Mutations at the interface of a minibinder with dihydroneopterin aldolase

The surface that the binder covers on bacterial dihydroneopterin aldolase, an enzyme of folate synthesis, is formed mainly by a short helical stretch, the residues flanking it, and a loop from further along the chain. It presents aromatic rings, charged side chains and exposed backbone. The binder is a helical protein of 73 residues. All structures and binding effects described here are computed, and would need confirming by experiment.

Target sequence: MDIIFLRGLQIETIIGIYAWERETRQTVILDIEMGCDIRNAGKTDSIDHALDYKAVSKHLISFVAQSEFFLVEKLAEEIASTLLNNFKVPWLRLTLNKKGAIRGASDVGIIIERGEKP

Starting binder sequence: GLKEKLAIIAEIILKNVTEQQKKAVLPIFGKILKKVENGKISEDKLEKVYDKVKSMPEDYEDEKIDLFLELAR

Backbone model:
Amino acid sequence: MDIIFLRGLQIETIIGIYAWERETRQTVILDIEMGCDIRNAGKTDSIDHALDYKAVSKHLISFVAQSEFFLVEKLAEEIASTLLNNFKVPWLRLTLNKKGAIRGASDVGIIIERGEKP
Amino acid sequence: GLKEKLAIIAEIILKNVTEQQKKAVLPIFGKILKKVENGKISEDKLEKVYDKVKSMPEDYEDEKIDLFLELAR
Repeated sequence: MDIIFLRGLQIETIIGIYAWERETRQTVILDIEMGCDIRNAGKTDSIDHALDYKAVSKHLISFVAQSEFFLVEKLAEEIASTLLNNFKVPWLRLTLNKKGAIRGASDVGIIIERGEKP
Repeated sequence: GLKEKLAIIAEIILKNVTEQQKKAVLPIFGKILKKVENGKISEDKLEKVYDKVKSMPEDYEDEKIDLFLELAR
């Protein structure tokens, strides 16, 4: 299984349960690994055989920036659903990092894995 | 004065906040300052908030910020 990845994708969003969190934007950072087979794109040098990771990035930036979920778990599930269903990604691993949300920790977040490894 | 009391409350709240919490507090402070300048917040109300924030445990930053937000509303 080959992997296409996006690392350090920073997005300002509304996330959290406290009243101040509903009214202010917080930075989340996404790391996304997507299962693929790059052999046909590598052989042909043709965009017809490649995952459009630029389109994925643009869509996720818009979706997450416009979202107002309370829980990181729900945000992560919605991101995964978009990749599996809209972009037809067969397998993914998502790290959702609520950087700077815990005093004394540089990072706090969740890692989820969804789909079937090709 | 009222502005000085507001600044003291903000200083207490900002003592142990995260970067994300600090980013939230600054606009809230600005909204409250405008209310003070327009005569829309009483000294008694600011004193009550000061007393409550001062009495809260050190690790209650989210609750202190939410209390501060109520002043801005």

In the starting model, the binder's first helix and the loop after it meet target G100, I102 and R103. Its second helix lies against target W20, T24 and Q26, and its fourth runs past target Y18, A19, W20 and E23. Each variant is compared with the parent sequence, meaning the best design up to that point. Mutations always refer to the binder, and target residues are identified as such.

For D66E with L69K, the predicted binding outlook is strongly negative. In the parent, D66 of the fourth helix hydrogen bonds to the backbone of target A19 and W20, while L69 rests against target A19 and E23. The variant has no reliable bound model. A longer acid may overshoot the backbone, and lysine may suit the leucine's site poorly, but the two effects cannot be separated.

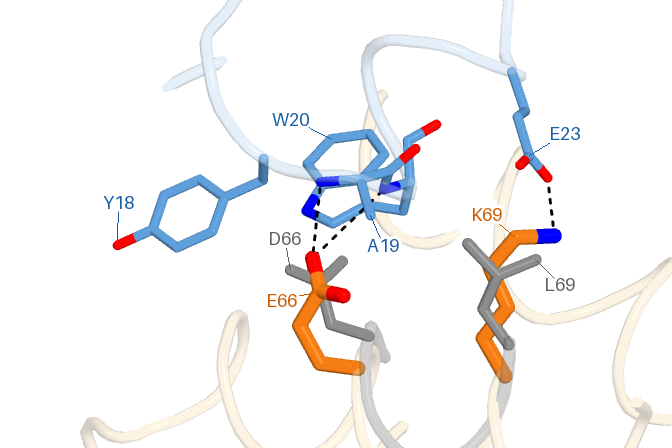
D66E and L69K beside target Y18, A19, W20 and E23, with old side chains in gray, new ones in orange and target residues in blue. Throughout, dashed lines are the polar contacts of just the one model drawn; the description keeps to bonds found in a majority of the models.

Relative to the parent, E58P with D66R lowers predicted affinity sharply. Binder E58, in a loop, only grazes target R103, whereas D66 is closely engaged. Arginine cannot accept hydrogen bonds from backbone amides as aspartate does, and proline restricts the loop. Either could explain why no credible complex emerges.

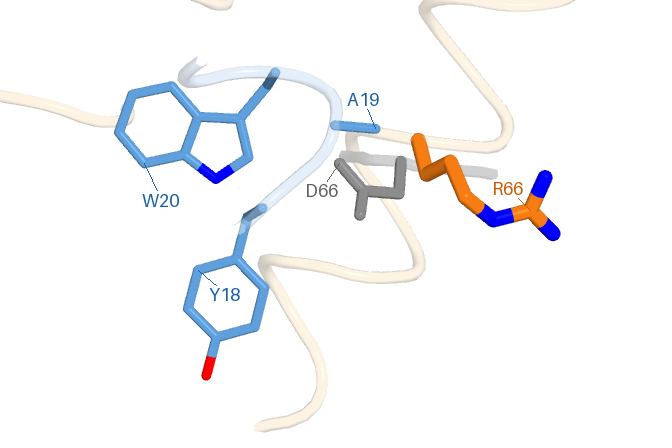
D66R with target Y18, A19 and W20.

A24M with D62F falls in the class of compromised predicted affinity. Binder A24, on the second helix, fits against target W20 and T24, and D62, on the fourth, touches target Y18 and hydrogen bonds to W20. The variant cannot be placed with confidence. Both replacements are bulkier and phenylalanine gives up the hydrogen bond, so crowding and lost polarity are both plausible causes.

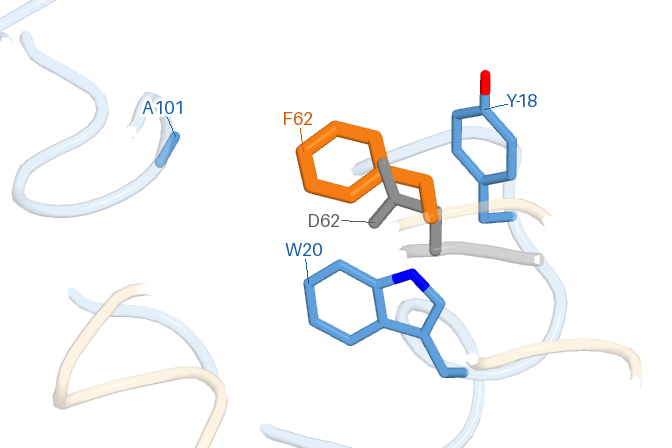
D62F with target Y18, W20 and A101.

The main point about Q20N with I65L is that the pair strengthens the modelled interaction. On the second helix, Q20 lies against target Q26 and hydrogen bonds to the backbone of target K99. The shorter N20 keeps both contacts and adds a hydrogen bond to target Q26 and a backbone-to-backbone bond with target G100. On the fourth helix, L65 meets target W20 as isoleucine did. Binder N16 now bonds to target R103 through side chains instead of backbone, while binder K23 loses its salt bridge to target E12 and binder D62 comes near the like-charged target E21. The richer polar network is an attractive explanation, though neither mutation is tested alone. Both enter the parent sequence.

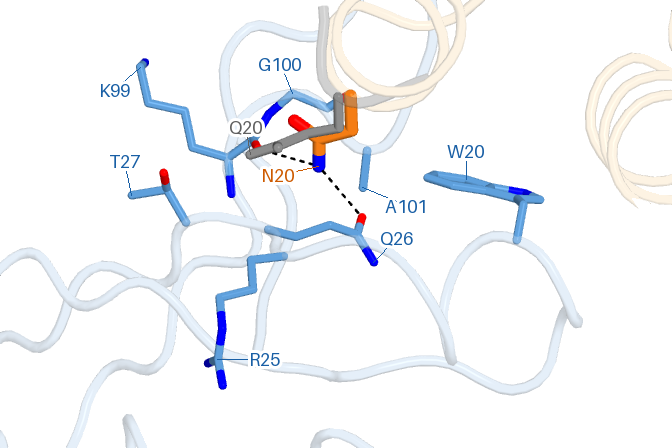
Q20N with target W20, R25, Q26, T27, K99, G100 and A101.

Binding prospects for N16Q with N20L are computed to be much poorer. At the end of the first helix, Q16 retains only a backbone hydrogen bond with target R103. L20 spreads across target W20, Q26, K98, G100 and A101, but cannot make the asparagine's bonds to target Q26 and K99. Wider nonpolar contact apparently fails to repay the polar losses at these positions.

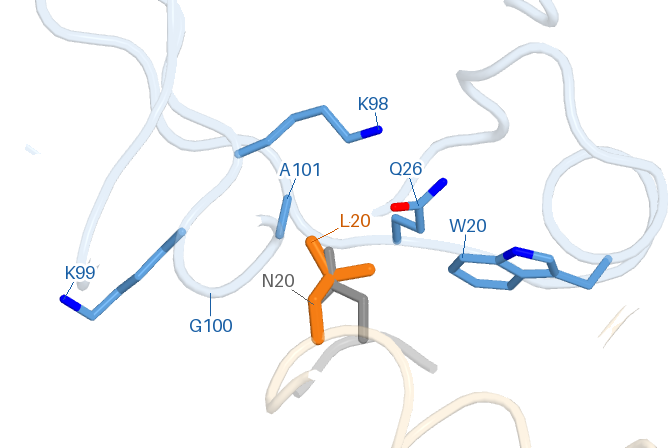
N20L with target W20, Q26, K98, K99, G100 and A101.

Against the same baseline, N16F with E19N greatly reduces expected affinity. Binder N16 normally hydrogen bonds to target R103, and E19, early in the second helix, pairs its backbone with target G100. No dependable binding geometry remains. Phenylalanine lacks the amide that engages the arginine, and asparagine may unsettle the start of the helix.

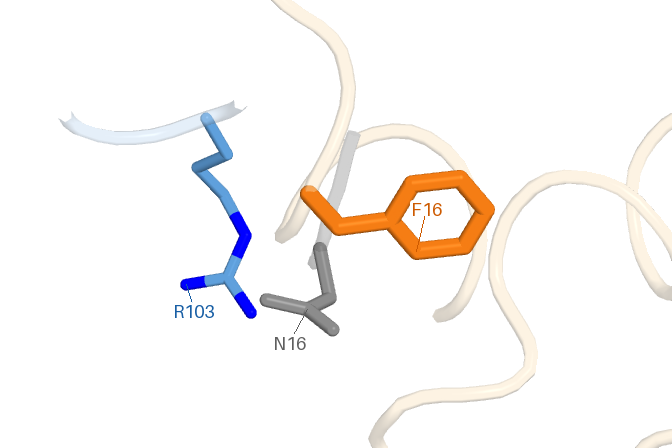
N16F with target R103.

Predicted affinity for R73Y is essentially unaltered. The binder's terminal arginine forms a salt bridge with target E23, which the tyrosine only brushes. That charge pair therefore appears dispensable, as exposed salt bridges often are. The parent sequence is retained.

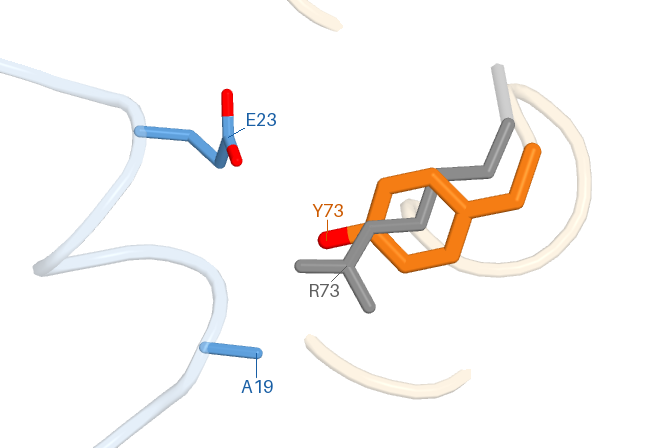
R73Y with target A19 and E23.

D66N with R73V weakens the computed interaction considerably. N66 still hydrogen bonds to the backbone of target A19 and W20 but no longer lies against target Y18, and V73 makes no lasting contact. Since tyrosine can replace R73 at little cost, suspicion falls on the lost charge at position 66, although an effect of valine is not excluded.

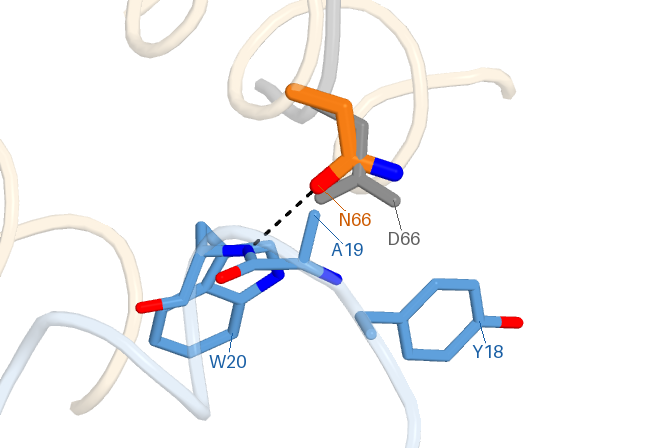
D66N with target Y18, A19 and W20.

The modelled outlook for P27F is negative. This second-helix proline has no persistent contact with the target, whereas phenylalanine reaches target T24. The added contact does not explain the decline; perhaps the proline shapes the helix in a useful way.

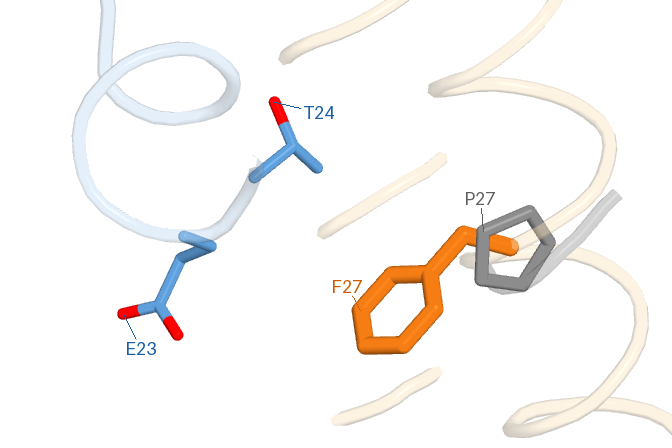
P27F with target E23 and T24.

Compared with the parent, N16Q with E61Q lowers predicted affinity. Q16 again bonds to target R103 only through backbone, and Q61, on the fourth helix, touches that arginine without the former salt bridge. Binder E58 forms a substitute salt bridge, while binder T18 loses contact with target I102. The rearranged grip on this loop seems less effective, though neither mutation can be singled out.

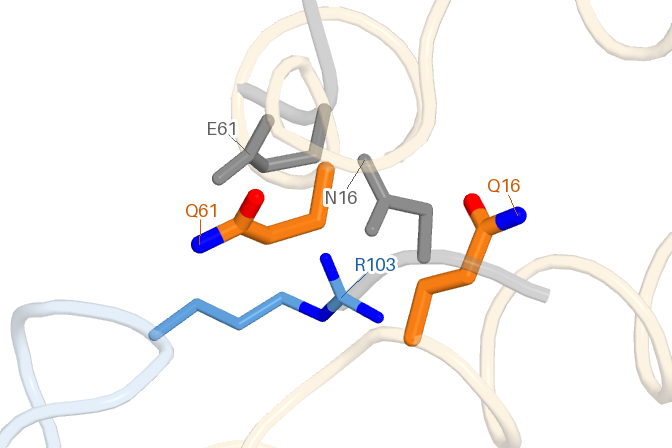
N16Q and E61Q with target R103.

D62N with L69F belongs among variants of unchanged expected affinity. N62 preserves the contact with target Y18 and the hydrogen bond to target W20, and removes the like-charge approach to target E21. F69 keeps the leucine's contacts with target W20 and E23 but exchanges target A19 for T24, which binder A24 no longer touches. The changes may be individually mild or may cancel, and neither is kept.

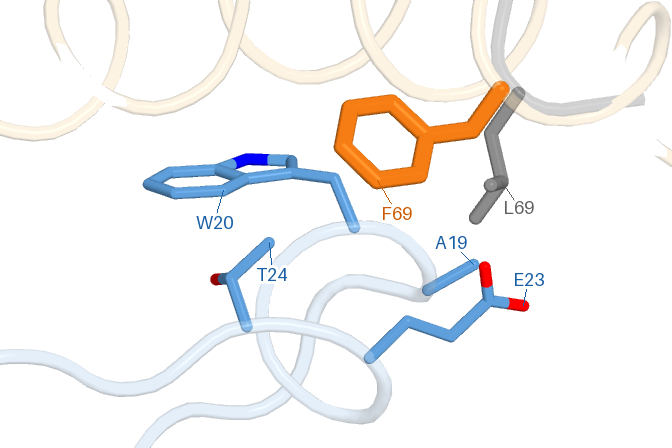
L69F with target A19, W20, E23 and T24.

What matters about D66F is that it severely weakens the predicted interaction. The ring cannot reproduce the aspartate's hydrogen bonds to the backbone of target A19 and W20, and no convincing complex is found. Here the loss is attributable to position 66 alone.

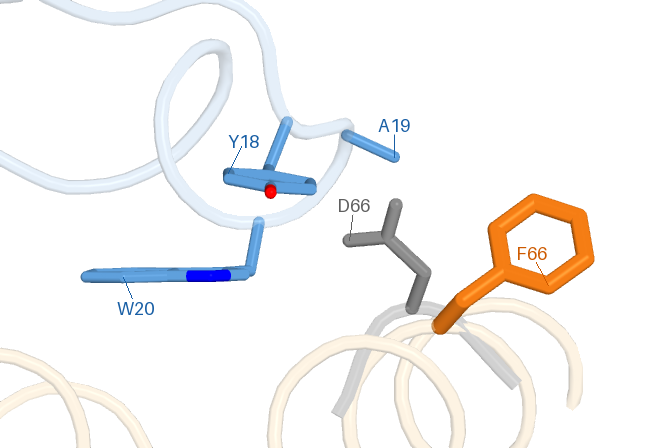
D66F with target Y18, A19 and W20.

For D66Q, the computed outlook is strongly negative. Glutamine can accept hydrogen bonds, yet it too yields no reliable bound model. Target A19 and W20 begin a helix, where free backbone amides and a partial positive charge favor a well-placed carboxylate. A need for both short reach and negative charge would fit every substitution tried at position 66.

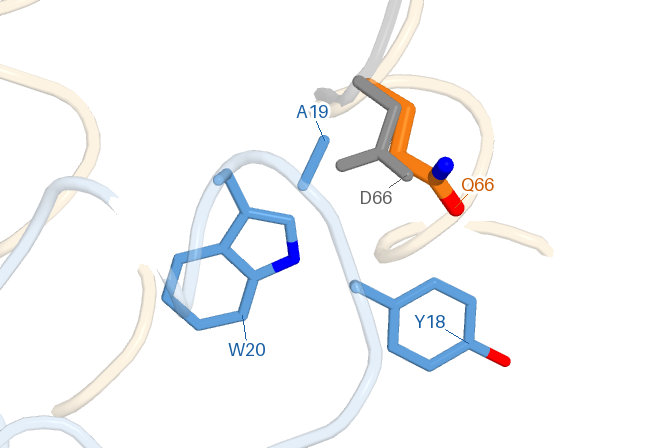
D66Q with target Y18, A19 and W20.

Taking the parent as baseline, V17Q with E19L lowers modelled affinity substantially. Binder V17, in the loop between the first two helices, grazes target R103, and Q17 has no steady contact. L19 loses the backbone bond to target G100. Nearby, binder N16 loses its hydrogen bond to target R103 and binder T18 leaves target A101 and I102, although binder Q21 now engages A101. The whole segment appears to shift into a poorer fit.

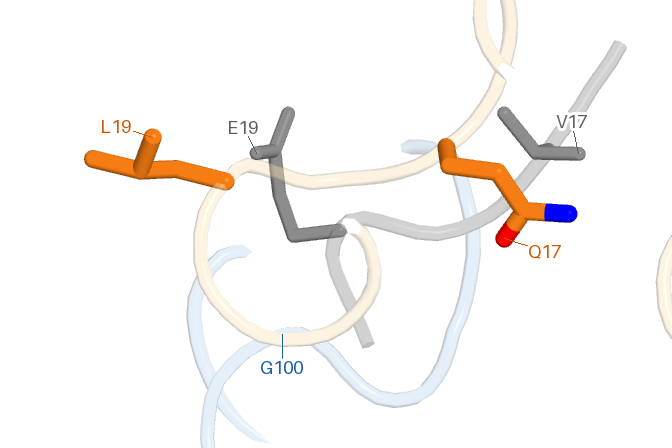
E19L and V17Q with target G100.

Predicted affinity for E63N with L65Y is heavily compromised. On the fourth helix, E63 scarcely meets target Y18, while L65 sits against target W20. The variant gives no trustworthy docked arrangement. Tyrosine may be too large for a place that accommodates isoleucine and leucine, but a contribution from E63N remains possible.

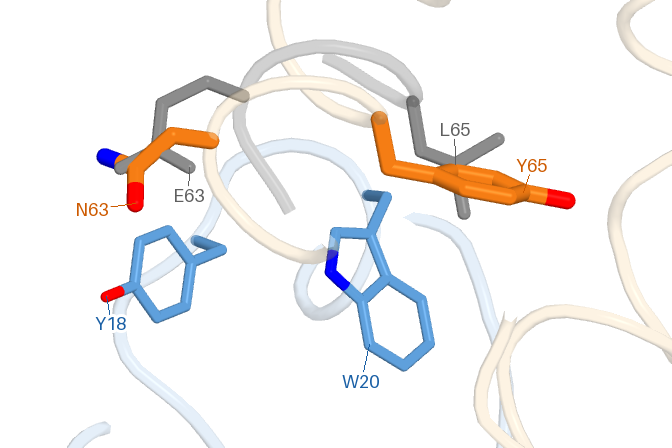
L65Y and E63N with target Y18 and W20.

The notable feature of V17A is that it strengthens the predicted interaction. Alanine, like valine, makes only glancing contact with target R103. Binder D62 is no longer close to target E21, but binder E61 loses its salt bridge to target R103, so the contacts offer no clear explanation. A smaller side chain may let the loop settle more comfortably. V17A joins the parent sequence.

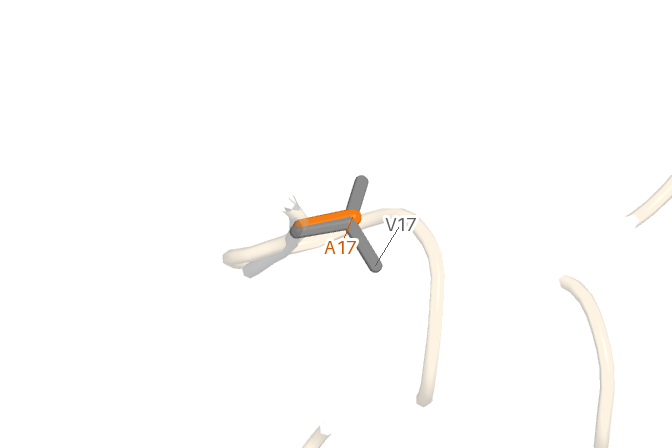
V17A, with no target residue near enough to be drawn.

For T18S with R73Y, the predicted binding outlook is positive. In the binder's loop, S18 preserves the threonine's hydrogen bond to the backbone of target G100 and its contacts with target I102 and R103. It gives up target A101, which binder N20 now touches. Y73 replaces the salt bridge to target E23 with a hydrogen bond. R73Y was neutral in an earlier parent, which hints at a role for serine, but the tyrosine also sits differently here and the credit cannot be assigned. Both mutations are kept.

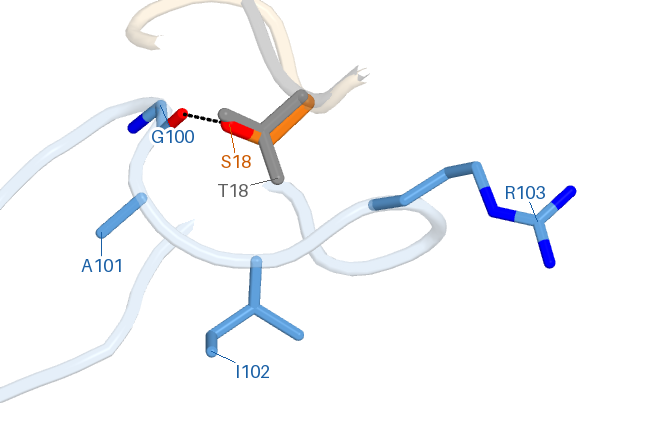
T18S with target G100, A101, I102 and R103.

This variant is the best design overall, carrying V17A, T18S, Q20N, I65L and R73Y. Its interface is modelled with confidence, and its predicted binding is far better than that of the starting design.

Final binder sequence: GLKEKLAIIAEIILKNASENQKKAVLPIFGKILKKVENGKISEDKLEKVYDKVKSMPEDYEDEKLDLFLELAY

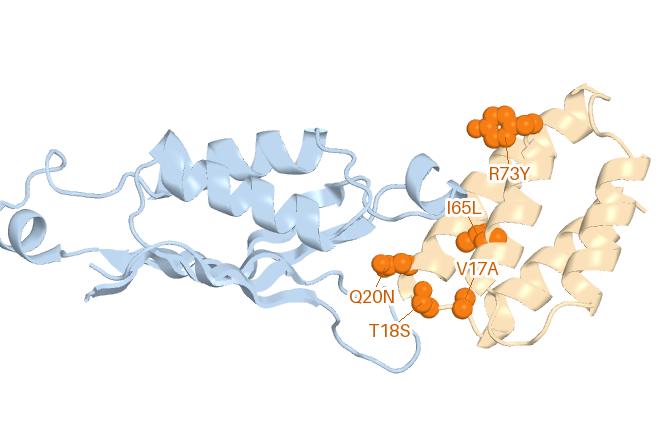
The final complex, with the target in pale blue, the binder in pale orange and side chains that differ from the start as orange spheres.

The predictions favor a binder that meets this target's exposed backbone with short polar side chains. The clearest preference is for aspartate at binder position 66, facing the backbone of target A19 and W20. Along the target loop from K99 to R103, they favor asparagine at binder position 16, alanine at 17, a small hydroxyl side chain at 18, a preserved backbone bond at 19, and asparagine at 20, which also reaches target Q26. Around target W20, the best model places compact nonpolar residues at binder positions 24 and 65 and a hydrogen-bonding residue at 62. Positions 69 and 73, near target E23, appear more tolerant and can take aromatic rings, and the salt bridges from 61 and 73 are not essential. The predictions argue against replacing D66, putting phenylalanine in place of P27 and, on the weaker evidence of paired mutations, adding bulk near target W20 at positions 24, 62 or 65, or trading the hydrogen bonds along the target loop for hydrophobic contact.